A methionine sits on a helix in the middle of our site, where a binder can close around it from several sides. It belongs to our target, pyrimidine dimer DNA glycosylase, and the binder is a nanobody. Nothing here has been assayed: the structures and all effects on binding are a model's predictions.

Here is the target: MRMWLVPPSHMCRKHLLGEHVELHMLLGTLKKGKSITGFLSGGLIDPCRMYKRHGELVREMERRGYAHNSPLTEEECTEALRDYDCSTAHIDINANALELRRRCRECARLIPPEAVQS

And here is the starting nanobody: QVQLVESGGGLVQAGGSLRLSCAASGSTSSLDIVGWYRQAPGKERELVAAIILRPGDTYYADSVKGRFTISRDNAKNTVYLQMNSLKPEDTAVYYCAALDTGRSELYWGQGTQVTVSS

Modelled complex:
């Protein structure tokens, strides 16, 4: 599981849809009480950002005309995270933008050079 | 209730191919996303591929892009993962996961072993 947190408009279709899928899988995992410790220690996810990020991804998907039927409510996220310490996660968004540009030609085209800081 | 049964795993030489199947039974009409995860010994479960059942958009992890293809047969309630050009690093237990996004209900299969020998 991985949350990029890069502006959704800078992500190619595959990475945009991929993060959207990962957020739903993250919520489902948390609701089942399964461990997410490895993803947290790897700096790959920030569960407390799940609701806001989902909304950002959905708005961009709608702007692009991608159909989806995938509601995710704030109440569900709050309940799933009630025992989770929000201060433990750290995601380096600039490093993620650099990685997307490195690994993906389409994302490199969408992420302007001035949006990335070294 | 939804039950998922994976099949098609086995031992294969590097460069070979396998097709995994995920057969779903029960209340399957509410499923929105089906994904394949894999877990190698001592590693975390990672998303490999997913399909958004309506309208059929697909996602692939960068490590398998161009080699793996996810597809579905709605008449059989079955999702497939065609794995080509297999590498030893693809060795893992492969899990089917299905998600009812409206209820945030996540279902897992039992897993099927894929072993790629060099």
């Amino acid at each position: 599981m991985r949350m990029w947190l890069v502006p959704p408009s800078h992500m190619c279709r595959k990475h945009l849809l991929g993060e959207h899928v990962e957020l739903h899988m993250l919520l489902g995992t948390l609701k089942k009480g399964k461990s997410i410790t490895g993803f947290l220690s790897g700096g790959l996810i920030d569960p407390c950002r799940m609701y806001k990020r989902h909304g950002e991804l959905v708005r961009e998907m709608e702007r692009r005309g991608y159909a989806h039927n995938s509601p995710l409510t704030e109440e569900e996220c709050t309940e799933a995270l009630r025992d989770y310490d929000c201060s433990t996660a750290h995601i380096d968004i600039n490093a993620n933008a650099l990685e997307l540009r490195r690994r993906c030609r389409e994302c490199a085209r969408l992420i302007p050079p001035e949006a990335v800081q070294s | 209730q939804v039950q998922l049964v994976e099949s098609g795993g086995g031992l294969v030489q590097a460069g070979g191919s396998l097709r995994l199947s995920c057969a779903a039974s029960g209340s399957t009409s509410s499923l929105d996303i089906v994904g394949w995860y894999r877990q190698a010994p001592g590693k975390e479960r990672e998303l490999v591929a997913a399909i958004i059942l309506r309208p059929g958009d697909t996602y692939y992890a960068d490590s398998v892009k161009g080699r793996f293809t996810i597809s579905r047969d709605n008449a059989k309630n079955t999702v497939y993962l065609q794995m080509n050009s297999l590498k030893p690093e693809d060795t893992a237990v492969y899990y089917c996961a299905a998600l009812d996004t409206g209820r945030s209900e996540l279902y897992w299969g039992q897993g099927t072993q894929v072993t790629v020998s060099s």

We number straight along each chain, without an antibody scheme. That methionine is the target's Met25, and the binder's Tyr37, Ala97 and Leu106 surround it at the start. Each trial modifies the best design so far, which we call the template.

## Trial 1

From what the model says, D57S+Y59P+L99F+S104T likely diminishes binding. In CDR2, the binder gives up the charge that pairs Asp57 with the target's Arg13, and proline may distort the strand. In CDR3, the changes affect residues touching the target's His24, Lys31 and Glu76. The variant has no reliable pose, and we cannot single out a culprit.

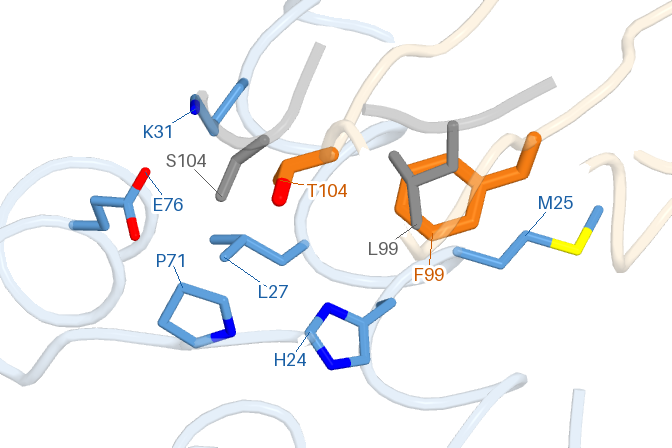
S104T+L99F near the target's His24, Lys31 and Glu76, with old side chains gray, new ones orange and target residues blue. Dashes in these pictures mark polar contacts in a single prediction; a bond that most other predictions lack is treated as absent in the text.

## Trial 2

Swap in R54D+Y59F+L99G+S104V and the nanobody ends up a weaker binder in the prediction. Glycine removes the side chain resting on the target's His24, and valine cannot make serine's hydrogen bond to Glu76. Either might matter, but four changes and an uncertain placement leave that open.

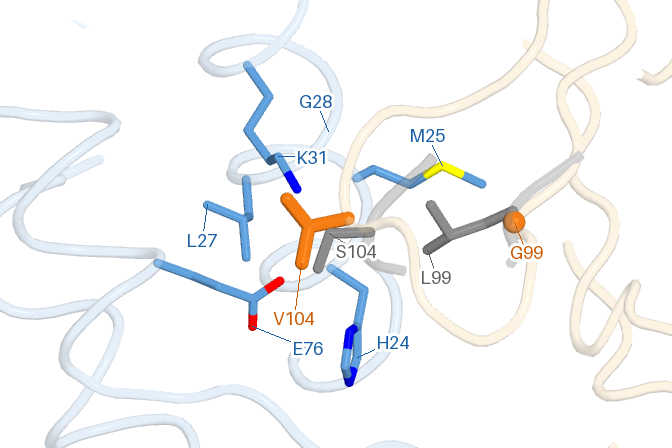
S104V+L99G, laid onto the template's pose, near the target's His24, Lys31 and Glu76.

## Trial 3

We look at T101D next. Predicted call: it reduces binding. The binder's Thr101 lies against the target's His24 and Ser70 and hydrogen-bonds to the backbone of Asn69. The new contacts are unresolved, but a charged group may be costly to tuck in here.

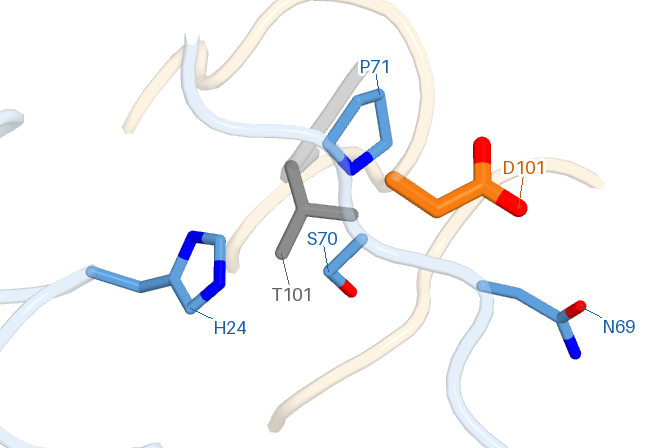
T101D beside the target's His24, Asn69 and Ser70.

## Trial 4

The G35T variant, built from the template, is predicted to bind neither more strongly nor more weakly. Gly35, in CDR1, has no consistent partner on the target, and the variant's pose is too uncertain to show whether threonine finds one. We keep glycine.

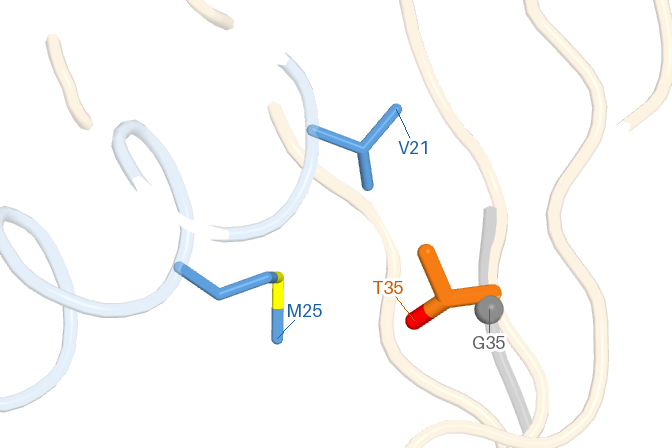
G35T with the target's Val21 and Met25.

## Trial 5

According to the model, D57R likely weakens binding. The binder's Asp57 touches the target's Leu17 and forms a salt bridge with Arg13. Reversing its charge plausibly turns attraction into repulsion, though we have no dependable structure to check.

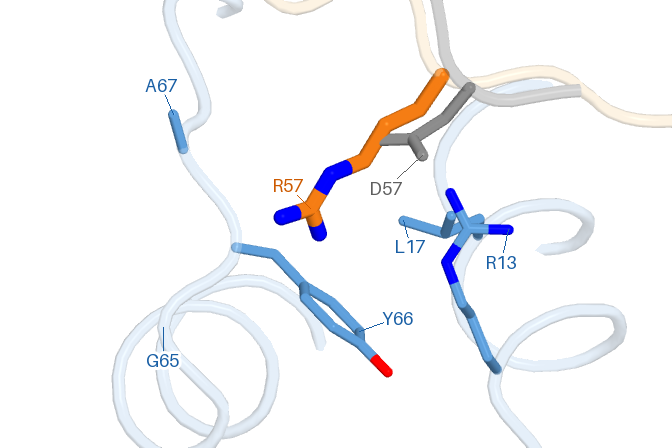
D57R near the target's Arg13 and Leu17.

## Trial 6

Put in Y59D+A97D+S104V+L106S and predicted binding ends up weaker. The binder's Ala97 and Leu106 both lean on the target's Met25, and aspartate and serine are probably poor company for that greasy side chain. The model cannot place this variant firmly, and the other two changes may contribute.

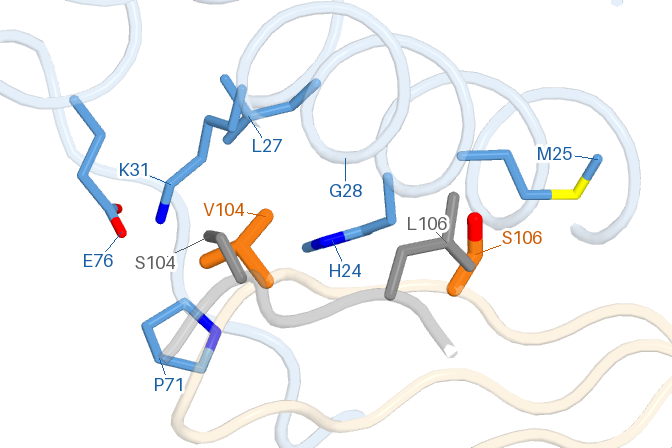
S104V+L106S with the target's Met25, Gly28, Lys31 and Glu76.

## Trial 7

Now S104D, and the predicted call is reduced binding. The binder's Ser104 rests against the target's Lys31 and hydrogen-bonds to Glu76. You might expect aspartate to suit the lysine, but it would also face the glutamate. Without a settled pose, that repulsion remains an inference.

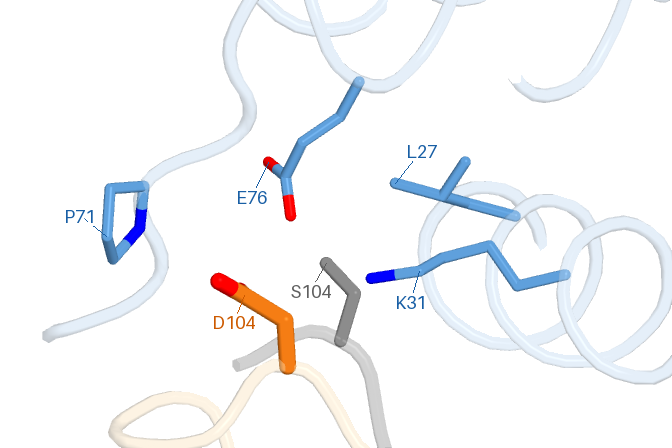
S104D, laid onto the template's pose, near the target's Lys31 and Glu76.

## Trial 8

Built from the same template, the Y59R variant is computed to be the weaker binder. The binder's Tyr59 lies over the target's Gly18, where the missing side chain leaves room for a ring. Arginine's position is unclear, but it may cover that spot less well and bring positive charge near the target's Lys14.

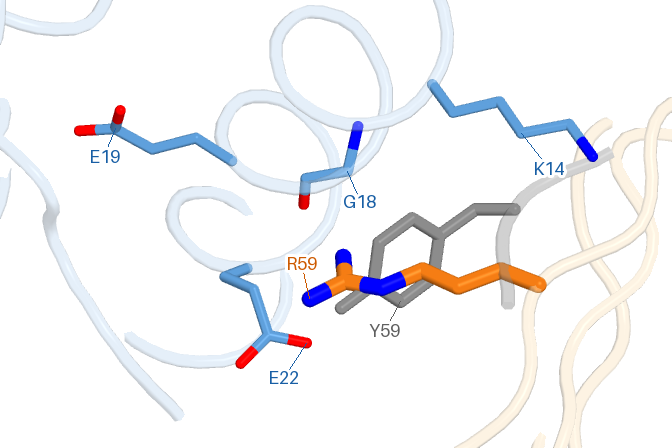
Y59R with the target's Lys14, Gly18 and Glu22.

## Trial 9

From what the model says, Y107W likely enhances binding. Tyr107, in CDR3, makes no lasting contact, whereas tryptophan just grazes the target's Lys32. The larger ring may reach the lysine's hydrocarbon stem, although so light a touch explains little. Trp107 joins the template.

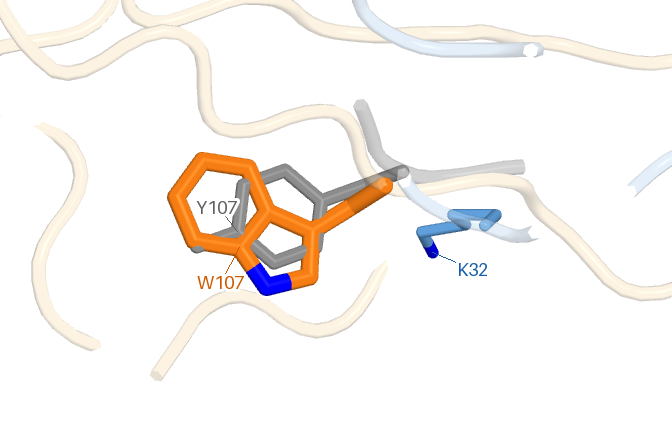
Y107W beside the target's Lys32.

## Trial 10

Swap in D57F+L99Y+T101I+L106A and we end up with a far stronger predicted binder. Phe57 trades the salt bridge for packing against the target's Arg13, Lys14 and Leu17, all of which offer hydrocarbon surface to a ring. Tyr99 keeps leucine's contact with the target's His24, adds a hydrogen bond to it, and reaches Met25 and Gly28.

Ile101 stays on the target's Ser70 but leaves His24. Ala106 preserves leucine's contacts with the target's Met25 and Gly28 and its backbone hydrogen bond to Lys32. In the framework, Tyr37 and Gln39 gain hydrogen bonds to the target's Glu22 and Gly38 backbone, respectively. This trial alone cannot divide the credit, and all four changes enter the template.

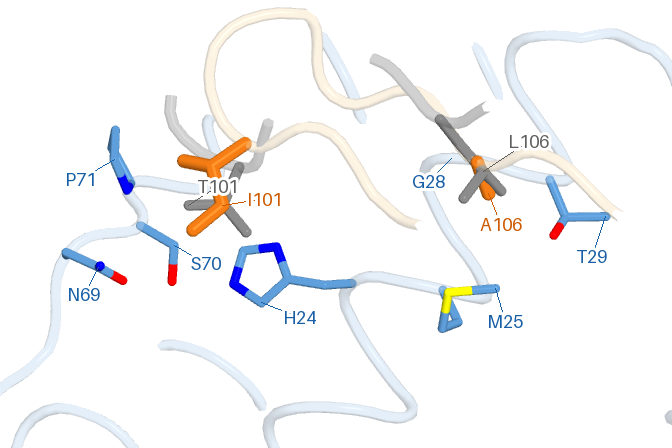
L106A+T101I with the target's His24, Met25, Gly28 and Ser70.

## Trial 11

We turn to Y99L. Predicted call: it greatly reduces binding. Leucine still touches the target's His24 and Met25, but the hydrogen bond and the Gly28 contact disappear, along with two framework hydrogen bonds to the target's Gly38. This reversal isolates Tyr99 as important in this template, probably for both its reach and its hydroxyl. Tyrosine stays.

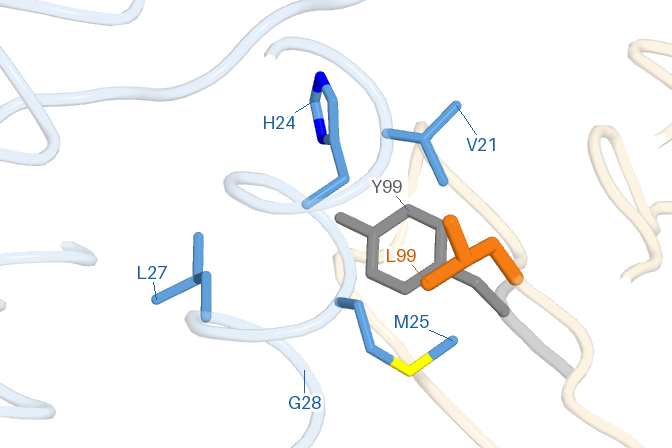
Y99L beside the target's His24, Met25 and Gly28.

## Trial 12

The G102R variant, set against its template, is the stronger binder in the model. Neither residue holds a contact with the target, so there is no direct explanation. Replacing a flexible glycine may steady CDR3, where Ala106 gains a backbone hydrogen bond with the target's Gly28, although Tyr99 slips off Met25. We carry Arg102 forward.

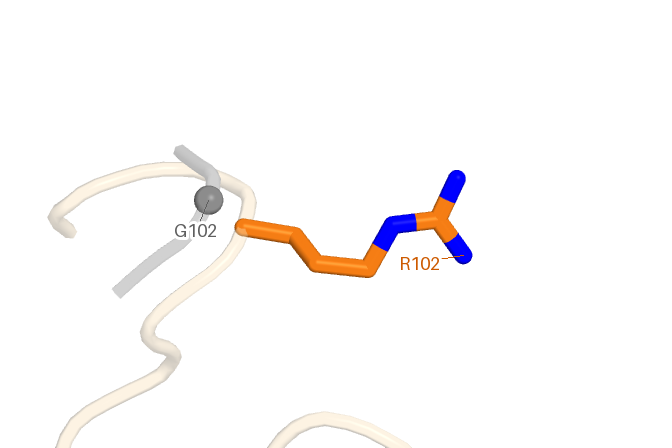
G102R, with no target residue close enough to draw.

## Trial 13

By the model's account, R54Q+Y59Q+A97F+Y99N likely diminishes binding a great deal. Gln59 and Asn99 hydrogen-bond to the target's backbone at Lys14 and His24, and Phe97 meets Val21 and Met25. However, the binder's position 59 leaves the target's Gly18, position 54 loses its faint contacts, and Tyr37 comes off Met25. The new polar contacts may be poor compensation for two lost tyrosines, but no change is isolated.

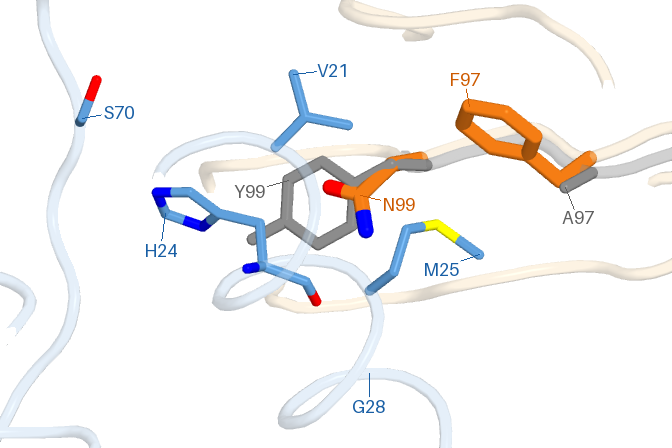
Y99N+A97F with the target's Val21, His24 and Met25.

## Trial 14

Swap in I52L and the nanobody ends up binding far more weakly in the prediction. This CDR2 residue sits against the target's Val21 either way, so the contacts do not explain the drop. Perhaps isoleucine's branch near the backbone fits better or supports the strand.

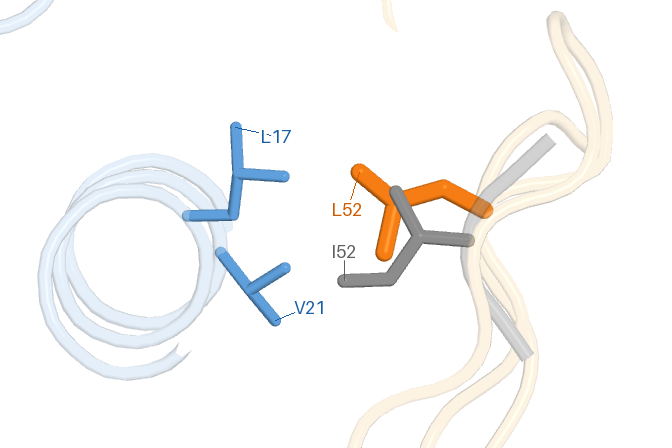
I52L near the target's Leu17 and Val21.

## Trial 15

We look at Y59F, and the predicted call is sharply reduced binding. The ring still covers the target's Lys14 and Gly18, and the missing hydroxyl has no evident hydrogen-bond partner on the target. Elsewhere, contacts shift both ways: the binder's Pro55 leaves the target's Leu17 and Tyr66, for example, while Phe57 picks up Tyr66. The hydroxyl may help position CDR2, but that is a guess.

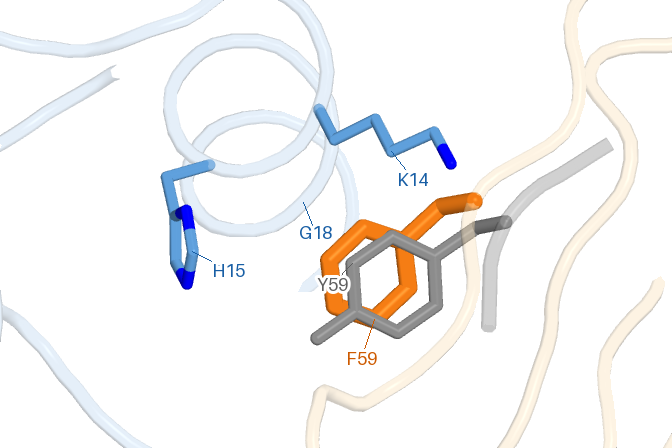
Y59F with the target's Lys14, His15 and Gly18.

## Trial 16

Built from the template, the R54E+Y59D+A97T+A106L variant is expected to be much the weaker binder. It replaces the binder's sensitive Tyr59 with an acid and enlarges two small residues beside the target's Met25. Lost packing and crowding are both plausible, with no trustworthy pose to separate them. The template stands.

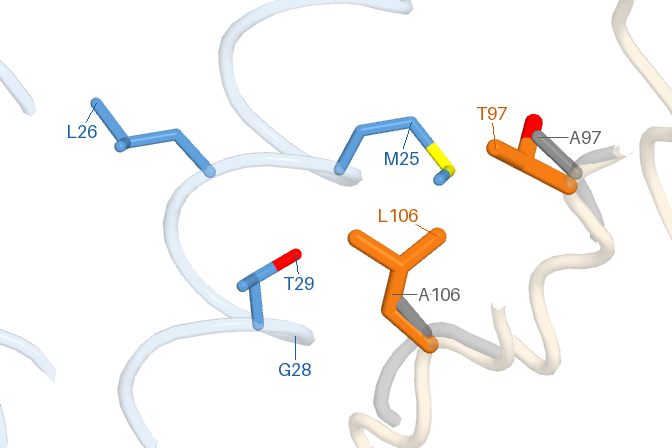
A106L+A97T, laid onto the template's pose, near the target's Met25 and Gly28.

## What this target wants

The best design carries D57F+L99Y+T101I+G102R+L106A+Y107W. It is predicted to bind far better than the start, and its interface is modelled with confidence.

Here is its sequence: QVQLVESGGGLVQAGGSLRLSCAASGSTSSLDIVGWYRQAPGKERELVAAIILRPGFTYYADSVKGRFTISRDNAKNTVYLQMNSLKPEDTAVYYCAAYDIRRSEAWWGQGTQVTVSS

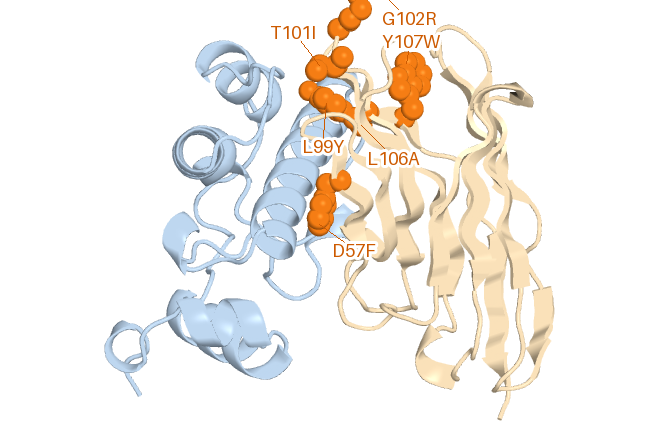
The whole final complex, with the target pale blue, the binder pale orange and side chains that differ from the start as orange spheres.

The predictions favor aromatic and nonpolar side chains along the target's helical stretch from Arg13 to Lys32. The clearest preferences are the binder's Tyr99, hydrogen-bonded to His24; Tyr59, hydroxyl included, over Lys14 and Gly18; and Ile52 against Val21. Trp107 by the target's Lys32 helps, as does Arg102, apparently indirectly. Aromatic Phe57, nonpolar Ile101 and small Ala106 are supported only as part of a group.

The framework also supplies contacts, though these go untested. Its Tyr37 and Trp108 flank the target's Met25, and its Asp62 pairs with Lys14 and Arg103.

The predictions argue against arginine at binder positions 57 and 59, and aspartate at 101 and 104. They also caution against changes that look conservative: I52L and Y59F keep their immediate contacts, yet each costs a great deal of predicted binding.